How do you grip a surface where oily rings sit among charges and small polar groups? This mostly helical site on a DUF4825 domain-containing protein from Porphyromonas poses that problem to a nanobody. Covering a ring is usually favorable, but a polar group that gives up its water needs a new partner.

The target sequence is: MNRKSTKEQTADAFIYKFKTPYVGDNTKVIGIVDNLEYPDGLKYSSIEIKSKDLTLLVKMKQRKNVERDKLFRDAVMTFALIDNLKSLRYVNSITNEIIATFNRDEVNQMLKKNYLQIPVSSATQLQV

The starting nanobody is: EVQLVESGGGLVQAGGSLRLSCVASGINIANKYLAWYRQPPGNERDWVATIGPRRTFYADSVKGRFTVSRDNAKNTLYLQMNSLEPEDTATYYCWDAHNEIWGQGTLVTVSS

Structure prediction before any mutation:
């Protein structure tokens, strides 16, 4: 049986209450992206949902360049919490330039290489 | 046991204003994610605005014209609608993201 700190267990319970089958569920999607911690140099600003393409744009206030890999955990959590999400794009909120793009299949492949799965029920499934 | 009751809808001319209320019971709305949605006649329900613990979020079509707020003492969510346009005509619903509970809706009709 895996042990977690009380604070870590509380964080899992809080964000997982926003789990939704649909990227078009604006308020739950907002709840997810508003409660993730982003790398230094990026601050969440707003979202844009492209429902036809099952795509979520997370608009970020950007102070500096941030490596794509620094966003991987946030991307995994976002896919875990939005069942039908296929594409996730982090974009500069002013310029609309792409900071990073993740696709569900790519994320699944990267997790499998590390013997992991998207954590559909709790964040503990992501820990290595 | 959780209930959301909307009020304040009615008929208003284009350019006018209305303030909608959503009185909650069975939950405390402080520090919760609450939202307004609307359903235009013959159309799907559209998101309007969300209020979270630290900030508010708006659909592009209403940004600058609508303001969502809450009064914790009255356990009430508000939607102030200014500069109303005919396309704002819809039934407006209050929604609680935590309990996944809808209100009954209040009809807003904006005439030209």
């Amino acid at each position: 049986m895996n042990r977690k700190s009380t604070k870590e267990q509380t964080a899992d319970a809080f964000i997982y209450k926003f789990k939704t089958p649909y990227v078009g569920d604006n308020t739950k999607v907002i709840g997810i992206v508003d409660n993730l911690e982003y790398p230094d140099g990026l601050k969440y600003s707003s979202i844009e949902i492209k429902s036809k393409d099952l795509t979520l744009l997370v608009k970020m206030k950007q102070r500096k360049n941030v490596e794509r890999d620094k966003l991987f955990r946030d991307a995994v959590m976002t896919f875990a919490l939005i069942d039908n999400l296929k594409s996730l794009r982090y974009v500069n909120s002013i310029t609309n330039e792409i900071i990073a793009t993740f696709n569900r299949d790519e994320v699944n492949q990267m997790l499998k290489k590390n013997y992991l799965q998207i954590p559909v029920s709790s964040a503990t499934q992501l820990q290595v | 046991e959780v209930q959301l009751v909307e009020s304040g809808g009615g008929l208003v001319q284009a350019g006018g204003s209305l303030r909608l209320s959503c009185v909650a019971s069975g939950i405390n709305i402080a520090n919760k994610y609450l939202a307004w949605y609307r359903q235009p006649p013959g159309n799907e329900r559209d998101w309007v605005a969300t209020i979270g613990p630290r900030r508010t979020f708006y659909a592009d079509s209403v940004k600058g014209r609508f303001t969502v707020s809450r009064d914790n003492a009255k356990n009430t969510l508000y939607l102030q609608m200014n500069s109303l346009e005919p396309e704002d005509t819809a039934t407006y619903y209050c929604w609680d993201a935590h309990n996944e509970i809808w209100g009954q809706g209040t009809l807003v009709t904006v005439s030209s």

All structures and binding outcomes here are computed, not measured. Each mutant is made from the template, meaning the best design so far.

The first mutant combines K32H in the nanobody's CDR1 loop with A97N in CDR3. The starting design has no reliable pose, so neither old residue has contacts to report. Predicted affinity increases greatly, and this mutant becomes the template. N97 packs against target F18 and T27 and hydrogen-bonds to K28, while H32 makes no steady contact. The new amide looks important, though this pair alone cannot separate the mutations.

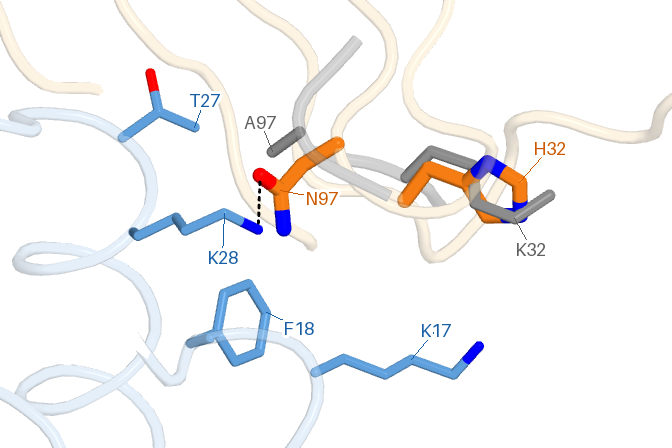
A97N and K32H, with target K17, F18, T27 and K28; old side chains are gray, new ones orange and target residues blue. In every panel, a dashed line is a polar contact in that particular model; some don't hold up in repeat predictions, and the text doesn't count them.

N97A takes that amide away from target F18, T27 and K28 while keeping H32. Computed binding goes down sharply. Alanine reaches only F18, and new contacts from the nanobody's Y33, W95 and E100 do not compensate. The earlier gain therefore depends on N97, plausibly through its hydrogen bond.

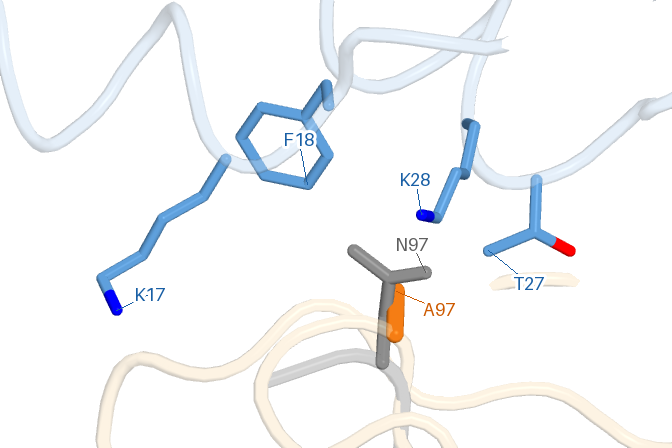
N97A beside target K17, F18, T27 and K28.

N97M offers the same target residues a longer, nonpolar side chain. Predicted binding is reduced, though less than with alanine. Methionine touches F18, T27 and K28 without the hydrogen bond, and the nanobody's Y33 loses its packing against target D34. Filling the space seems to do only part of asparagine's job, and N97 stays.

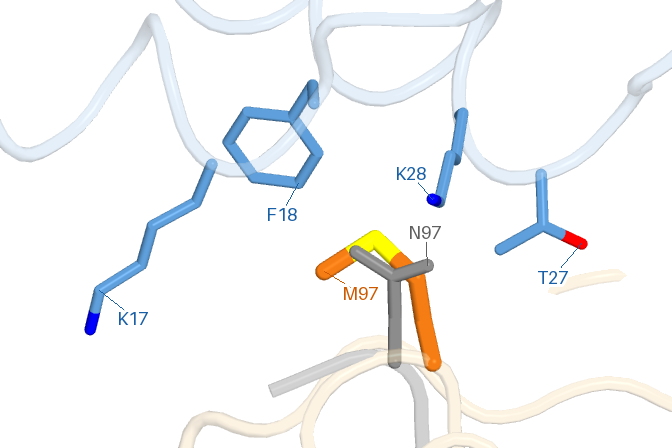
N97M with target K17, F18, T27 and K28.

Next door, H98I replaces a histidine that rests against target F14. Predicted affinity decreases greatly, and the nanobody can no longer be placed reliably. A branched, purely nonpolar side chain may fit poorly here, even beside a phenylalanine.

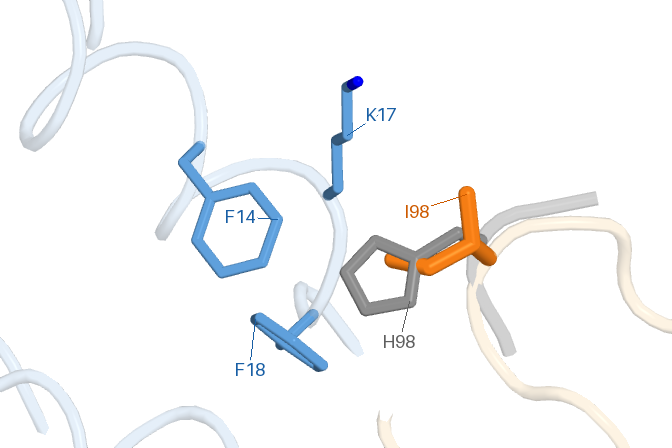
H98I near target F14, K17 and F18.

Y33H and R55Y come together. In CDR1, Y33 lies against target F18, G31 and D34 and hydrogen-bonds to D34 and N35. In CDR2, R55 forms a salt bridge with D34, touches target Y44 and hydrogen-bonds to its backbone. Predicted binding is much reduced, with no dependable pose. Both mutations disturb partners of D34, so either could be responsible.

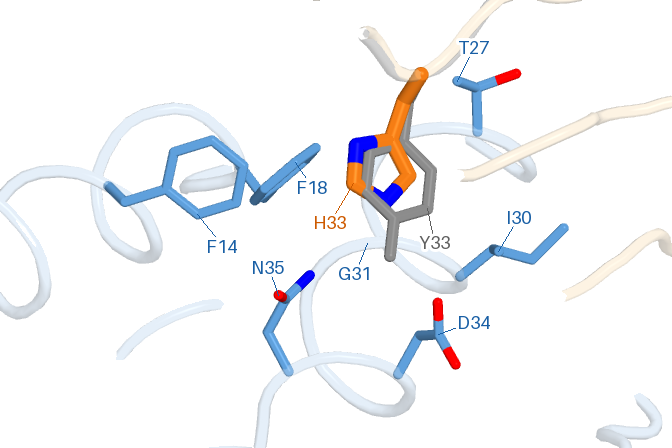
Y33H laid onto the template's pose, with target residues including F18, G31, D34 and N35.

R55P changes only the arginine that reaches target D34 and Y44. Computed binding goes down. Proline just grazes D34, and the nanobody's F57 loses its contact with that residue too. Proline has neither arginine's reach nor its hydrogen-bond donors, which probably accounts for the loss.

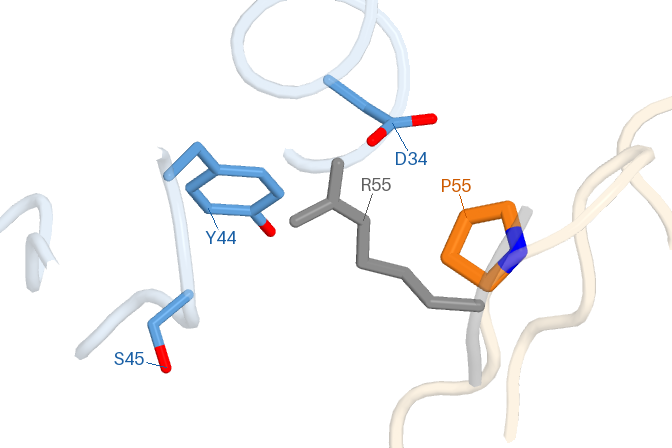
R55P beside target D34, Y44 and S45.

Another mutant pairs R55L, at the same D34 and Y44 contact, with N31I, at a CDR1 position that has no steady target partner. Predicted affinity decreases steeply, and no convincing complex emerges. Losing arginine's polar contacts is a reasonable explanation, but N31I may contribute.

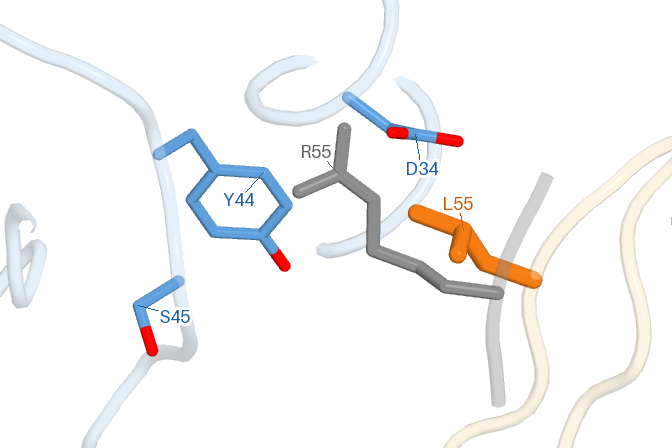
R55L with target D34, Y44 and S45.

In CDR2, T50H replaces a threonine that hydrogen-bonds to target T27 and touches I30. Computed binding goes far down. The pose becomes uncertain, perhaps because the ring is too large for the space threonine occupies.

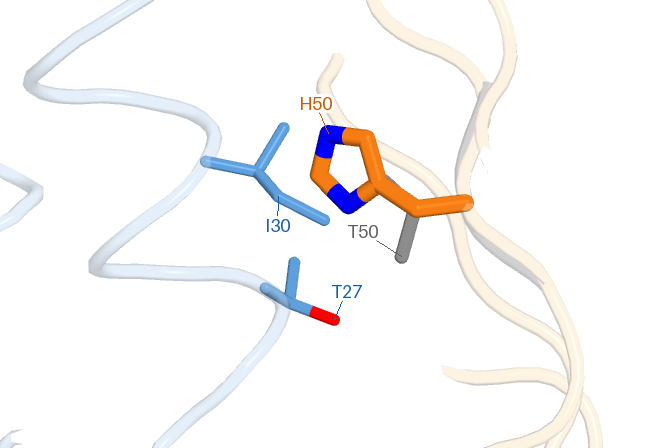
T50H overlaid on the template's pose, near target T27 and I30.

Y33L with R55V puts aliphatic side chains in place of the tyrosine and arginine that converge on target D34. Predicted binding is greatly reduced, leaving no trustworthy pose. Neither new side chain can hydrogen-bond, a likely handicap, although their separate effects are unknown.

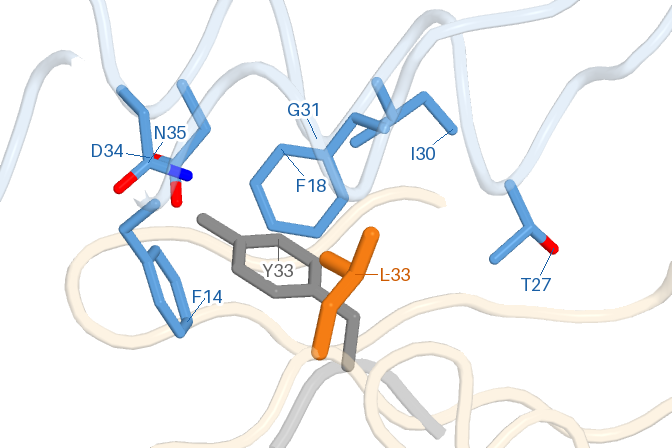
Y33L among target residues including F18, G31, D34 and N35.

R55Y now appears alone, exchanging the partner of target D34 and Y44 for an aromatic ring. Predicted affinity decreases sharply, and the nanobody finds no reliable position. This mutation is thus damaging even without Y33H. It also fares worse than proline, suggesting that awkward bulk adds to the cost of losing arginine.

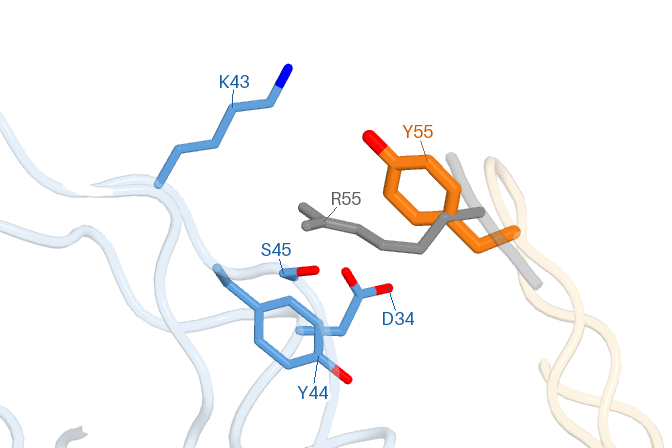
R55Y near target D34, K43, Y44 and S45.

Y33F removes just the hydroxyl from the tyrosine that hydrogen-bonds to target D34 and N35. Computed binding goes down a long way. The ring still sits against F18, G31 and D34, but the hydrogen bonds are gone, which strongly suggests that packing alone is insufficient here.

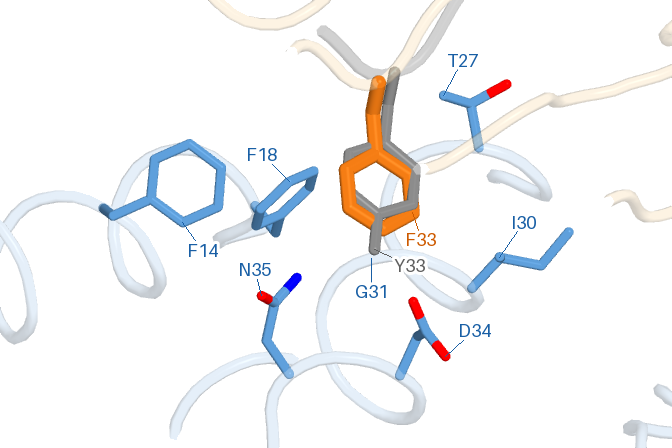
Y33F with target residues including F18, G31, D34 and N35.

The template still carries only K32H and A97N. A35S adds a hydroxyl to a CDR1 alanine that touches target T27. Predicted binding is improved, and S35 joins the template. Serine hydrogen-bonds to T27 as the nanobody's T50 gives up its own bond there, and R55 gains packing against target D34. Serine may simply be the better-placed partner for T27.

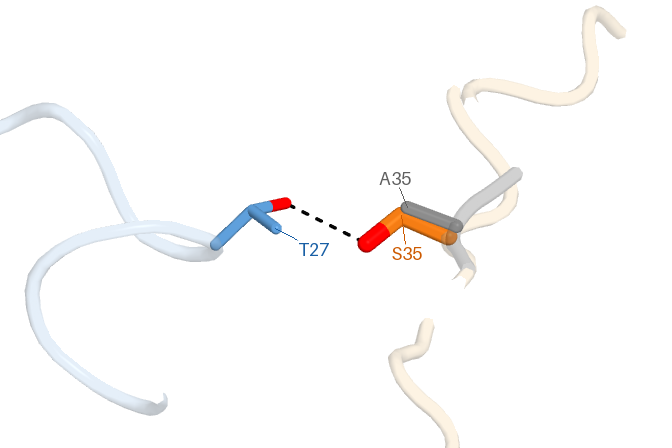
A35S beside target T27.

S35Y enlarges that T27 partner, while R54T replaces a CDR2 arginine that forms a salt bridge with target D34 and hydrogen-bonds to its backbone and to N35. Predicted affinity decreases greatly for the pair, and the pose is unresolved. Crowding at T27, the loss of arginine's contacts, or both could explain it.

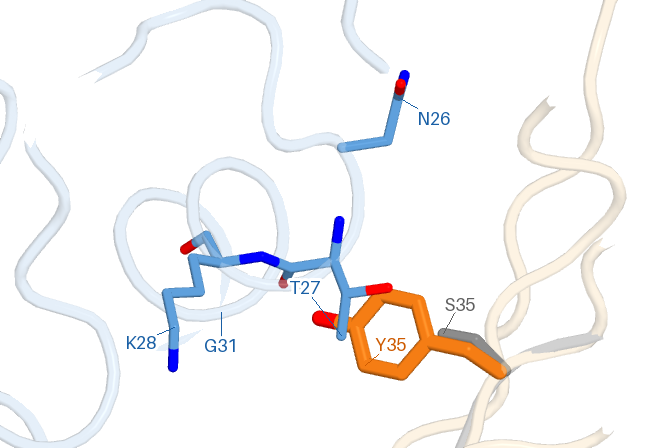
S35Y laid onto the template's pose, with target N26, T27, K28 and G31.

A30K adds a charge at a CDR1 position with no steady target contact. Predicted binding is essentially unchanged, so the template keeps alanine. Although the nanobody's H98 picks up a contact with target F18, the lysine finds no lasting partner and presumably stays in water.

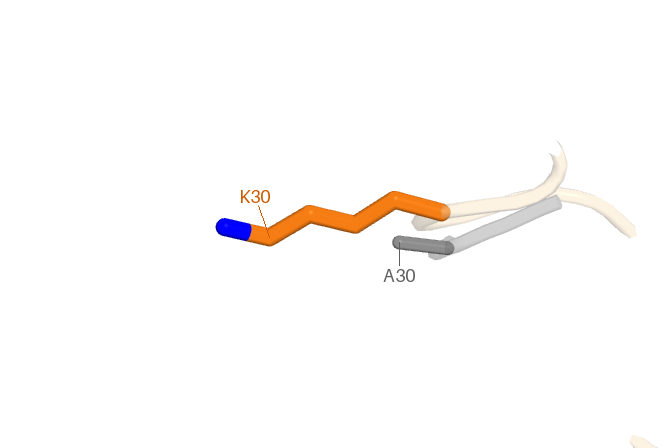
A30K, with no target residue close enough to draw.

Y33W and N97S alter CDR1 and CDR3 at once. In this template, Y33 touches target F14, F18 and G31 and bonds to D34 and N35, while N97 meets F18, T27 and K28. Computed binding goes down steeply, with no credible pose. Tryptophan lacks the tyrosine hydroxyl and serine is shorter than asparagine, so either may break useful hydrogen bonds.

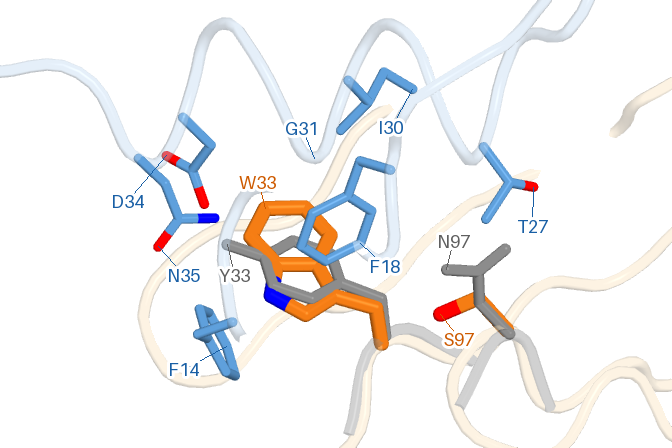
Y33W and N97S overlaid on the template's pose, with target residues including F18, T27, D34 and N35.

N28S changes a CDR1 residue without a steady contact, and H98Q changes the histidine against target F14. Predicted affinity increases, and both mutations are carried forward. Q98 keeps the F14 packing and gains a backbone hydrogen bond with target K17, while N97 now bonds to K17's backbone. S28 remains unengaged, so glutamine is the likelier cause, but no mutant isolates it.

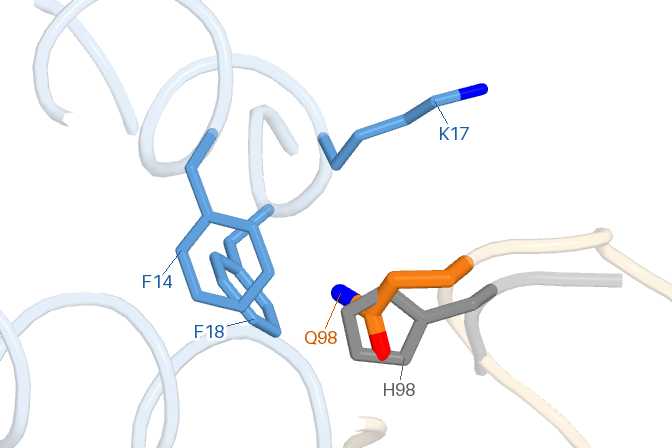
H98Q near target F14, K17 and F18.

In CDR2, F57W enlarges a ring that lies against target I30, D34 and Y44. Computed binding goes up, and W57 enters the template. Tryptophan keeps the packing on I30 and D34 and hydrogen-bonds to Y44, probably through its ring NH. The nanobody's R55 gains a bond to the backbone of target S45 but loses its D34 salt bridge, and R54 loses its bond to D34's backbone. The new contacts apparently outweigh those losses.

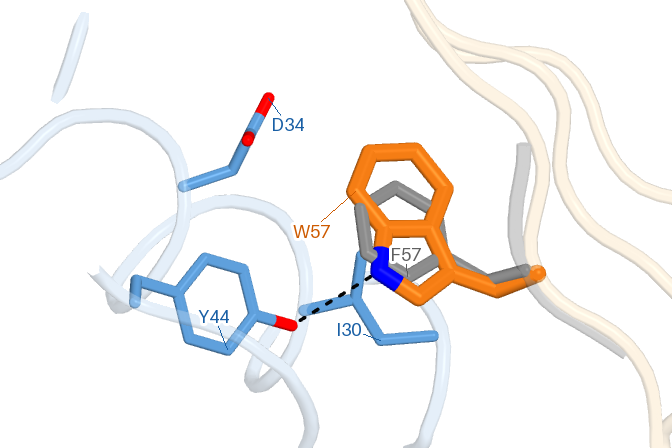
F57W with target I30, D34 and Y44.

In CDR3, W95Q swaps a broad ring resting on target T27 for a flexible amide. Predicted binding is greatly reduced. Glutamine hardly reaches T27, and N97 loses its hydrogen bonds to target K17 and K28, despite some added packing by N97 and Q98. Tryptophan may both cover T27 and brace the loop.

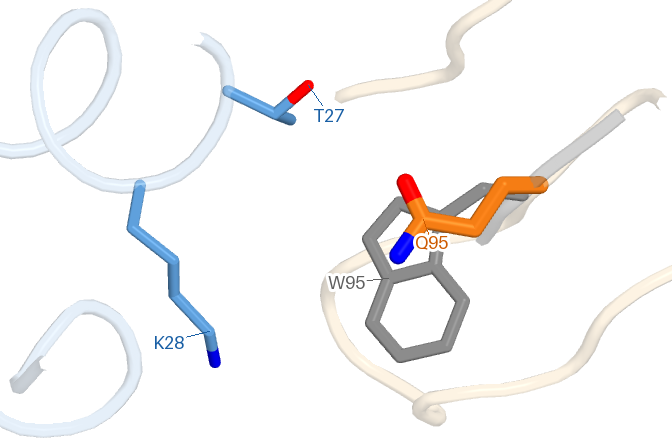
W95Q beside target T27 and K28.

The best design overall carries N28S, K32H, A35S, F57W, A97N and H98Q. Its predicted binding is greatly improved over the start, and its interface is modelled with confidence.

Its sequence is: EVQLVESGGGLVQAGGSLRLSCVASGISIANHYLSWYRQPPGNERDWVATIGPRRTWYADSVKGRFTVSRDNAKNTLYLQMNSLEPEDTATYYCWDNQNEIWGQGTLVTVSS

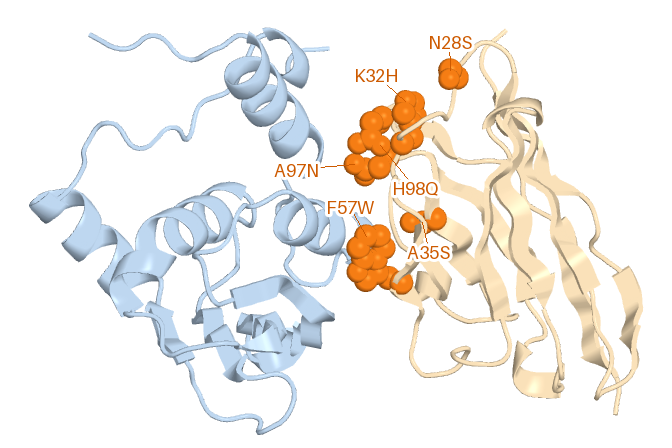
The final complex, with the target pale blue, the nanobody pale orange and side chains that differ from the start as orange spheres.

For this target, the predictions favor side chains that pack and hydrogen-bond at once. On the nanobody, that means tyrosine at 33 to cover target F14 and F18 while bonding to D34 and N35, asparagine at 97 to bridge F18, T27, K17 and K28, and tryptophan at 57 against I30, D34 and Y44. Glutamine at 98 appears to suit target F14 and K17, and arginine is preferred at 55, where it reaches the target's strand backbone.

Around target T27, the favored arrangement is a small serine at 35, threonine at 50 and a broad tryptophan at 95. The nanobody's Y37 also bonds to T27, its W47 covers target N26 and I30, and its E100 forms a salt bridge with K28, though no mutant tests these positions. The predictions argue against stripping polar groups from 33, 55, 97 or 98, putting a bulky ring at 50 or 55, and giving up the ring at 95.